The target is the sulfur carrier subunit of molybdopterin synthase from Pseudomonadota, a small protein that supplies sulfur for molybdenum cofactor synthesis. The site spans a largely hydrophobic strand surface, an adjoining helix, and several loops, including the C-terminal tail. The binder is an antibody Fv.

Target sequence: MTSKVKILYFASLREAVGCAGEELDLPAGVGTVGALRSHLAARGEGWQALAAGRNVRAALNQKMAGADASLDAGDEVAFFPPVTGG

Starting design: VH: QVQLQESGPGLVKPSETLSLTCTVSGFLDDDDPYHWVRQAPGKGLEWLGVILMFTYALYNTPFTSRLTISVDTSKNQFSLKLSSVTAADTAVYYCARPTELGMDHWGQGTLVTVSS VL: EIVLTQSPDFQSVTPKEKVTITCRASQSVDDELHWYQQKPDQSPKLLIKHATTLQSGIPSRFSGSGSGTDFTLTINSLEAEDAATYYCQQVTWLPLTFGQGTKLEIK

The two are predicted to dock like this:
Amino acid sequence: MTSKVKILYFASLREAVGCAGEELDLPAGVGTVGALRSHLAARGEGWQALAAGRNVRAALNQKMAGADASLDAGDEVAFFPPVTGG
Amino acid sequence: QVQLQESGPGLVKPSETLSLTCTVSGFLDDDDPYHWVRQAPGKGLEWLGVILMFTYALYNTPFTSRLTISVDTSKNQFSLKLSSVTAADTAVYYCARPTELGMDHWGQGTLVTVSS
Amino acid sequence: EIVLTQSPDFQSVTPKEKVTITCRASQSVDDELHWYQQKPDQSPKLLIKHATTLQSGIPSRFSGSGSGTDFTLTINSLEAEDAATYYCQQVTWLPLTFGQGTKLEIK
Repeated sequence: MTSKVKILYFASLREAVGCAGEELDLPAGVGTVGALRSHLAARGEGWQALAAGRNVRAALNQKMAGADASLDAGDEVAFFPPVTGG
Repeated sequence: QVQLQESGPGLVKPSETLSLTCTVSGFLDDDDPYHWVRQAPGKGLEWLGVILMFTYALYNTPFTSRLTISVDTSKNQFSLKLSSVTAADTAVYYCARPTELGMDHWGQGTLVTVSS
Repeated sequence: EIVLTQSPDFQSVTPKEKVTITCRASQSVDDELHWYQQKPDQSPKLLIKHATTLQSGIPSRFSGSGSGTDFTLTINSLEAEDAATYYCQQVTWLPLTFGQGTKLEIK
């Protein structure tokens, strides 16, 4: 049984990574929103827009989520820049 | 210049659904977030939620079970529905759209009174 | 949720005076704090973004300072048209939150 999550990228993050989303089989040890963000950022190039220290927000299943939020199979994670501009 | 204008009934009965529409004078852009904010009489500003990419809505915690934000691109509109209203939902409702410069585009606001 | 506490809640001021309004965040919001002016029966108007950057078209008597948790809005020489309620807003953390407001009136 594989743990798949759906990932959505919005606005400048969508532009940086070059897609609106993906489905991902969670690697071992990637069990939180923060760990997922770090895993994705490690791909390099445009994915560095997700790097630690960048101004990125997350939602889990359409609810606001911090880095410690746990991921389960079938979850949807959205990454976006601040929604008020700037 | 982009302009926003709220419209909808000014009076809603308790337990019913409050429905408002924000009409945008230009085209809706799927890269723009579209917000709803309200202000109870004599009180401060309260952020209700935002919709991203026309489809992905995020709501302030107290409203997650009652609030729906949606978009109709054919009419250049985005909408708010708030179910099961009480007198506490009486407020001026604003729609807003930020630019890269901040939350600098607001509608004029529309008062909705919840009363029998 | 980030609580923003403004001080004072209310101030009666004489024209030409310097006015200082503060906003304190319950945790760091870096420089992602904005200031709005709202006159009666009007929508909020963005004055200052990112703590210090004056929005285009806003008079230079307005300025902002601070970072982290402590922020200040200053009006260096108050004019009668500046009578309004002022709000800070943090945009670092969801949900977005506003301070409770500071009402300025002219003596």

Numbering is sequential along each chain and follows no antibody scheme. Binder residues are marked VH or VL, and unmarked residues belong to the target. All structures and binding effects described here are computational predictions, with no experimental measurement behind them.

On the target, the strands contribute L8, F10, R57, A59, E76, A78 and F80, and the helix contributes R14 and E15. The loops add A11, N55, Q62, M64, A65, G66 and the tail from P82 to G86. Each mutant is compared with the baseline, the best design so far, beginning with the starting design.

VL V91→G, in CDR-L3, comes out ahead in the prediction. The valine rests against T84, whereas glycine only grazes P82 and T84. Meanwhile, T84 gains a backbone hydrogen bond with VH G102 and a hydrogen bond from VL H34, and VL H50 loses contact with G86. Removing the branched side chain probably lets the tail settle where its polar groups find partners. This mutant becomes the baseline.

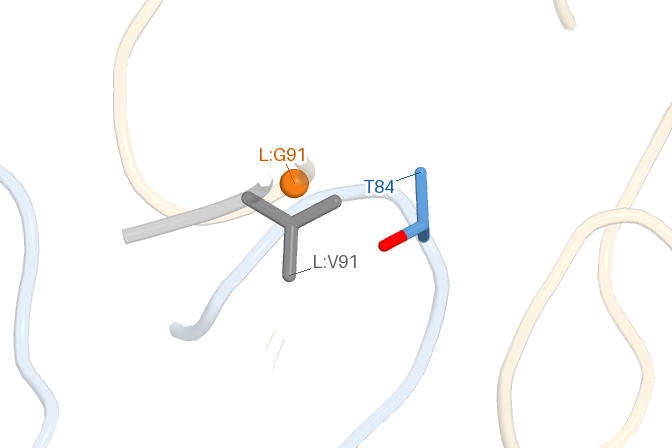
VL V91→G beside target T84, with the old side chain in gray, the new one in orange and target residues in blue. Each close-up shows one of several predicted models, with close polar atoms joined by dashes; a bond that most other predictions lack is treated as absent in the text.

VH P98→A, in CDR-H3, falls behind in the prediction. Proline lies against T84 and G85, while alanine reaches only T84, and VL L96 also loses its T84 contact. The proline ring may both support the tail and restrain the binder loop, which a methyl group would do less well. Proline is retained.

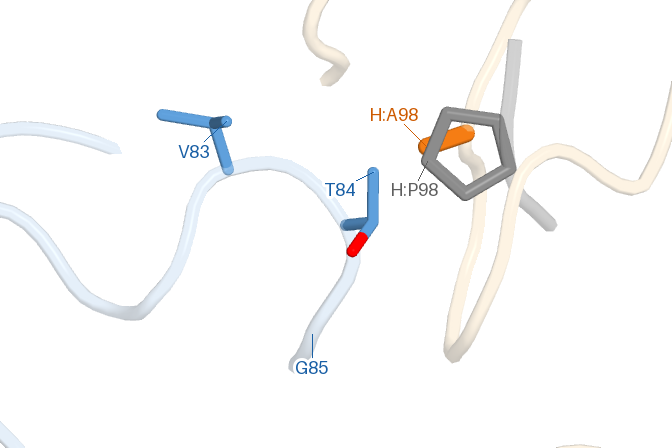
VH P98→A with target V83, T84 and G85.

The prediction places VH Y56→F, in CDR-H2, behind the baseline. Tyrosine contacts L8, F10, A59, Q62 and A78 and forms a hydrogen bond to the Q62 backbone. Phenylalanine preserves most of this packing but loses the bond and the L8 contact. The hydroxyl therefore seems to help seat the ring on the strand surface, and tyrosine stays.

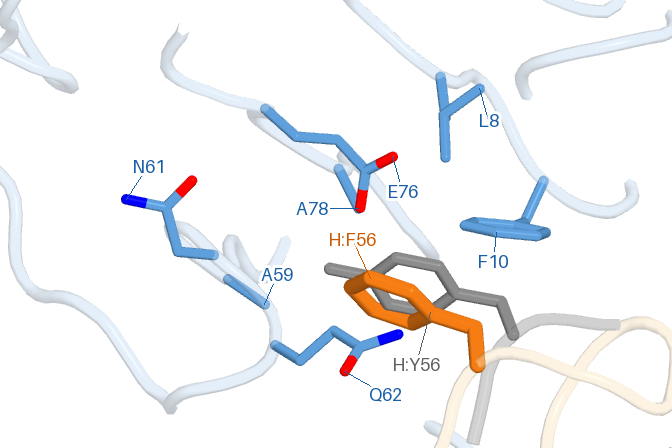
VH Y56→F among target residues including L8, F10, A59, Q62 and A78.

VH Y56→G comes out far behind in the prediction and is set aside. No reliable binding arrangement emerges for this mutant, so its contacts cannot be described. Glycine removes the ring as well as the hydroxyl, and the larger penalty suggests that aromatic packing here is a major anchor.

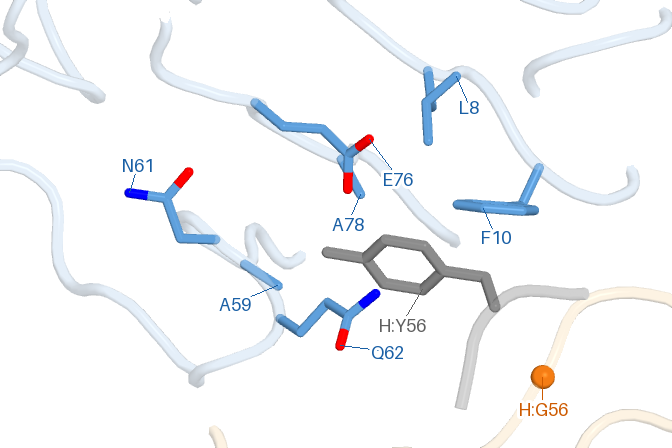
VH Y56→G with the target surface around L8, F10, Q62 and A78.

VH D30→S, in CDR-H1, is predicted to be about level with the baseline. The aspartate's salt bridge to R14 gives way to a glancing contact from serine. Elsewhere, VH L101 meets G86 and VH P98 parts from G85. The bridge may be worth little, perhaps because VH D31 also pairs with R14. The mutation is not kept.

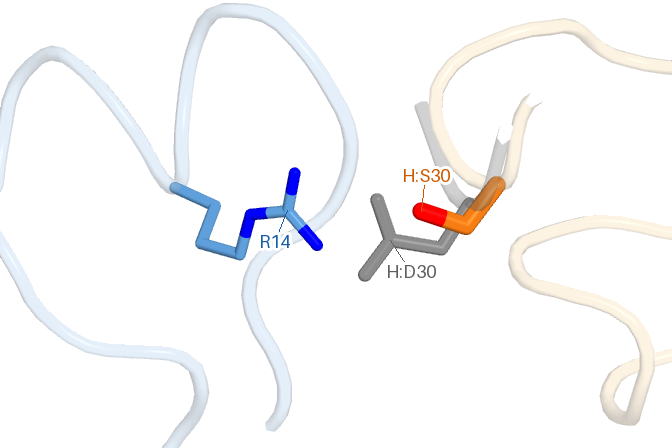
VH D30→S next to target R14.

With VH P98→S, the design drops far behind in the prediction. The proline contacts T84 and G85, but the serine mutant cannot be placed on the target with confidence. A small polar residue plausibly supplies neither the ring's nonpolar surface nor its backbone restraint. The baseline is unchanged.

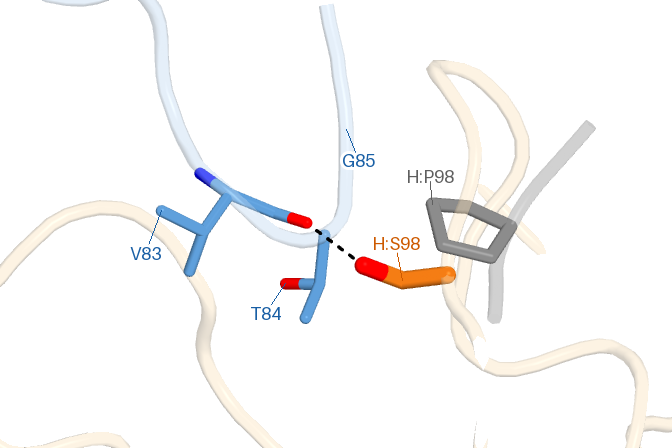
VH P98→S alongside target tail residues V83, T84 and G85.

VL T92→D, in CDR-L3, comes out far ahead in the prediction. Threonine leans on R57 and hydrogen-bonds to it through the binder backbone. Aspartate keeps that bond and adds a salt bridge, the likeliest source of the gain. Neighboring VL W93 now contacts R57 and A65, and the VH A57 backbone bonds to Q62. The contacts of VH P98 with G85 and VL L94 with F80 disappear, suggesting that neither is essential. The mutation joins VL V91→G in the baseline.

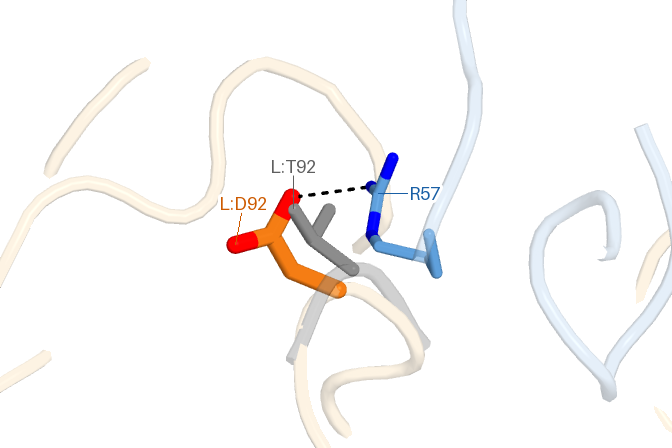
VL T92→D beside target R57.

VH D31→N, in CDR-H1, leaves the prediction essentially unchanged. Aspartate forms a salt bridge with R14 but also sits near the negatively charged E15. Asparagine gives up the bridge and hydrogen-bonds to E15, and both residues touch A11. The lost attraction and the relieved repulsion may roughly cancel. Aspartate remains in the baseline.

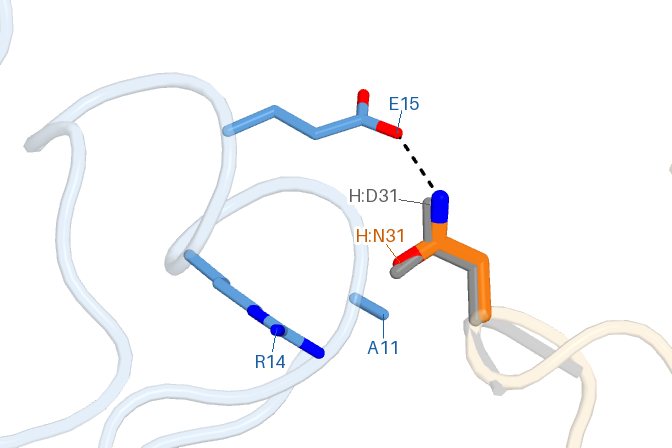
VH D31→N with target A11, R14 and E15.

VH D30→W finishes about even with the baseline in the prediction. Tryptophan loses the R14 salt bridge and finds no lasting contact of its own, while VH M53 loses a contact with A20. Together with the serine result, this suggests a tolerant, peripheral position where added bulk has nothing to rest on. The mutation is not carried forward.

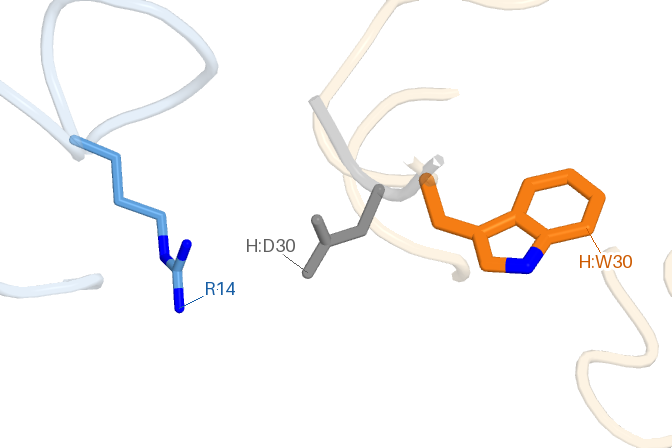
VH D30→W near target R14.

For VL Q89→N, in CDR-L3, the predicted result is a near tie. Both amides only brush T84. Around them, the backbone hydrogen bond with T84 passes from VH G102 to VH M103, VH T99 gains one with G86, and VH P98 regains G85, while VL W93 loses R57. These rearrangements appear to offer no net benefit, and glutamine stays.

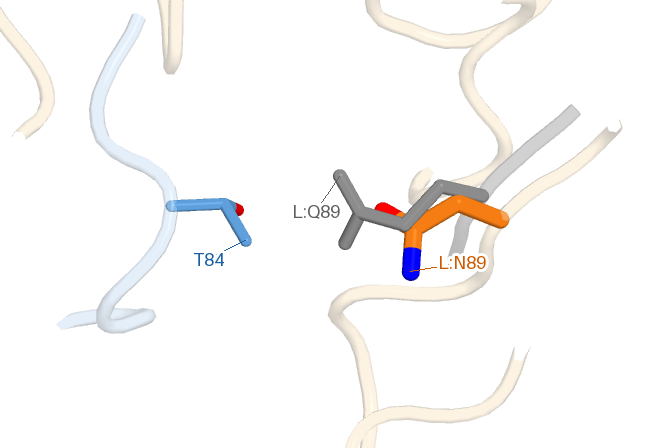
VL Q89→N with target T84.

VL L94→M, also in CDR-L3, comes out behind in the prediction. Leucine contacts M64, and the longer methionine reaches F80 and V83 as well. However, VL W93 loses R57 and VL L96 loses T84. The extra reach may come at the cost of disturbing these neighbors and ordering a more flexible side chain. Leucine is retained.

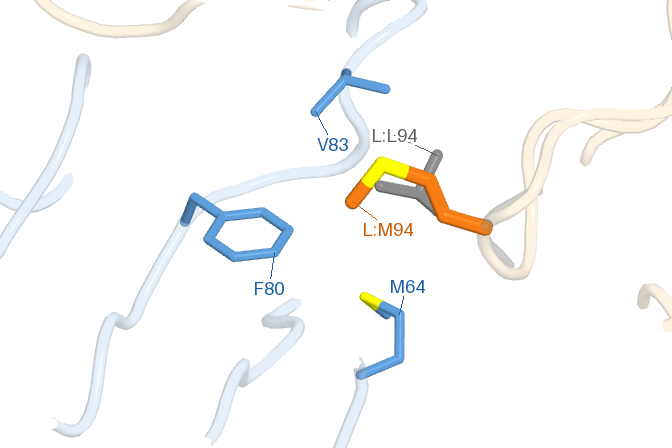
VL L94→M among target M64, F80 and V83.

VH M53→G, in CDR-H2, moves ahead in the prediction. Methionine lies against F10, R14 and A20, whereas glycine just skims F10, and the hydrogen bond from the VH A57 backbone to Q62 is also lost. The contacts do not explain the gain, although relief of crowding or loop strain is possible. The mutation is added to the baseline.

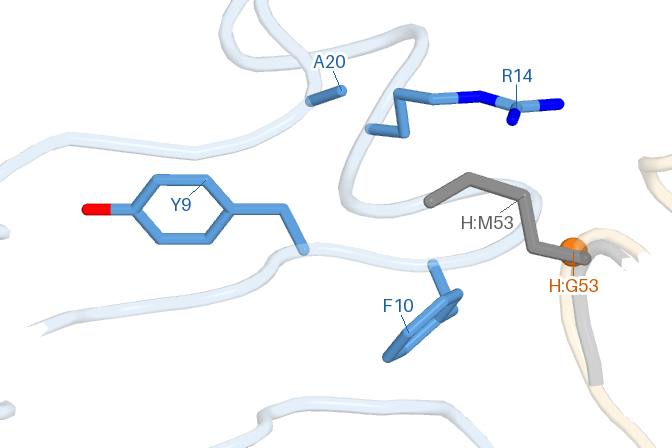
VH M53→G with target Y9, F10, R14 and A20.

The prediction puts VH L101→Y, in CDR-H3, roughly on a par with the baseline. Leucine makes only marginal contact with T84 and G85, while tyrosine settles against G85. A tail glycine offers little surface for a large ring to bury, which may be why the contact adds no clear advantage. Leucine stays.

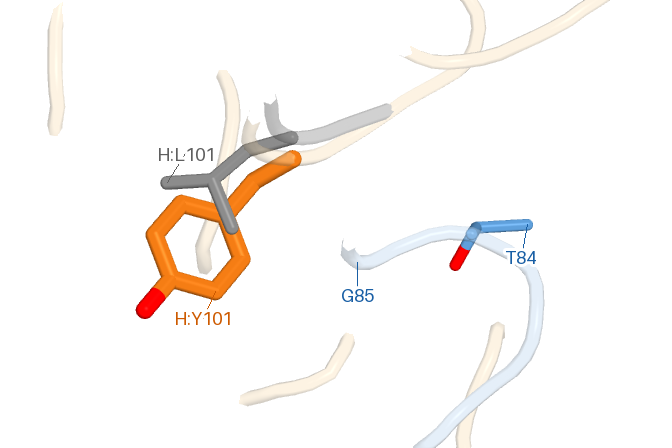
VH L101→Y beside target T84 and G85.

VH P98→G ends up behind in the prediction. Proline's packing against T84 is replaced by a faint contact with V83, and the hydrogen bonds from VH H35 to the V83 backbone and from VL H34 to T84 are lost. VH Y56 regains A59 and its bond to the Q62 backbone, both absent from the current baseline, and VH A57 bonds to Q62 again, but these gains do not compensate. As with alanine and serine, the result suggests that the ring organizes the pocket around the tail. Proline is kept.

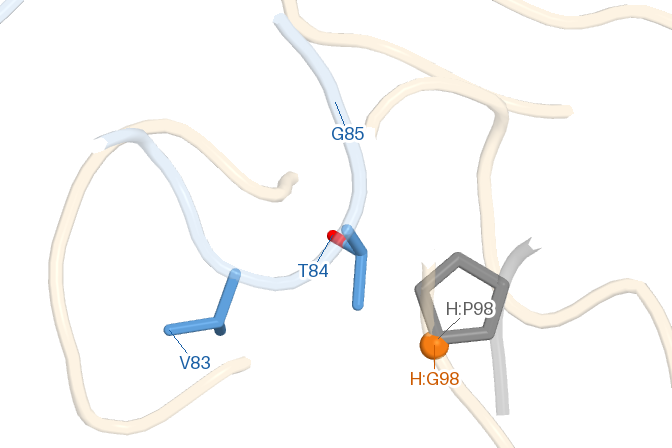
VH P98→G near target V83, T84 and G85.

VH E100→H, in CDR-H3, comes out neither clearly ahead nor behind in the prediction. Either residue makes a backbone-to-backbone hydrogen bond with G86, which probably explains the indifference to this side-chain change. VH Y56 picks up A59 and VH A57 bonds to Q62, without evident benefit. The baseline stands.

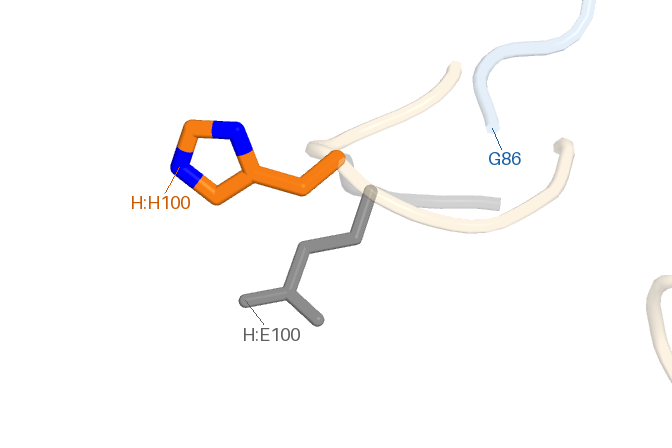
VH E100→H next to target G86.

The best design overall carries VL V91→G/T92→D and VH M53→G. It comes out far ahead of the starting design in the prediction, and its interface is modelled with confidence.

Final design: VH: QVQLQESGPGLVKPSETLSLTCTVSGFLDDDDPYHWVRQAPGKGLEWLGVILGFTYALYNTPFTSRLTISVDTSKNQFSLKLSSVTAADTAVYYCARPTELGMDHWGQGTLVTVSS VL: EIVLTQSPDFQSVTPKEKVTITCRASQSVDDELHWYQQKPDQSPKLLIKHATTLQSGIPSRFSGSGSGTDFTLTINSLEAEDAATYYCQQGDWLPLTFGQGTKLEIK

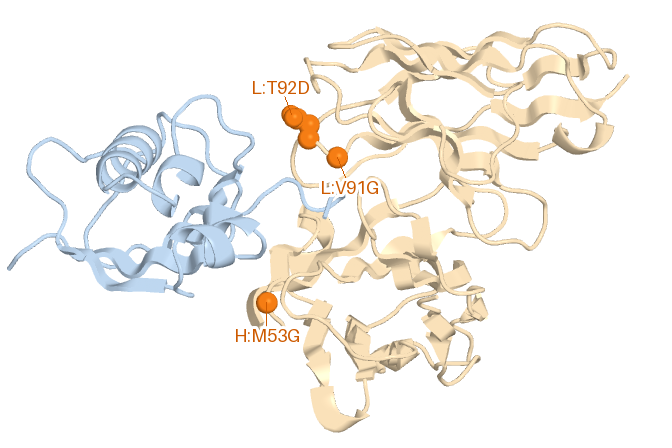
The whole final complex, with the target in pale blue, the binder in pale orange and the side chains that differ from the start as orange spheres.

Against this target, the predictions favor a binder that covers the strand surface, pairs with R57 and cradles the tail. The strand surface is best served by tyrosine at VH 56, against L8, F10, Q62 and A78. Its ring appears to matter greatly and its hydroxyl to help, although the Q62 hydrogen bond is absent from the final model. VH L52 and VH L58, which are not varied, extend the packing to F80. R57 favors aspartate at VL 92, with VL W93 alongside and leucine at VL 94 against M64. The tail favors proline at VH 98 and glycine at VL 91, which seems to leave room for hydrogen bonds from VL H34 and VH G102 to T84, while VH H35 holds the V83 backbone. Glycine is also preferred to methionine at VH 53.

The changes to avoid, for predicted binding, are trimming VH Y56, replacing VH P98 with a small residue, and substituting methionine for VL L94. The mutations tried at VH 30, 31, 100 and 101 and at VL 89 make little difference. Additional contacts alone are a poor guide here, since the predictions favor giving up side-chain packing at VL 91 and VH 53 and disfavor extending it at VL 94.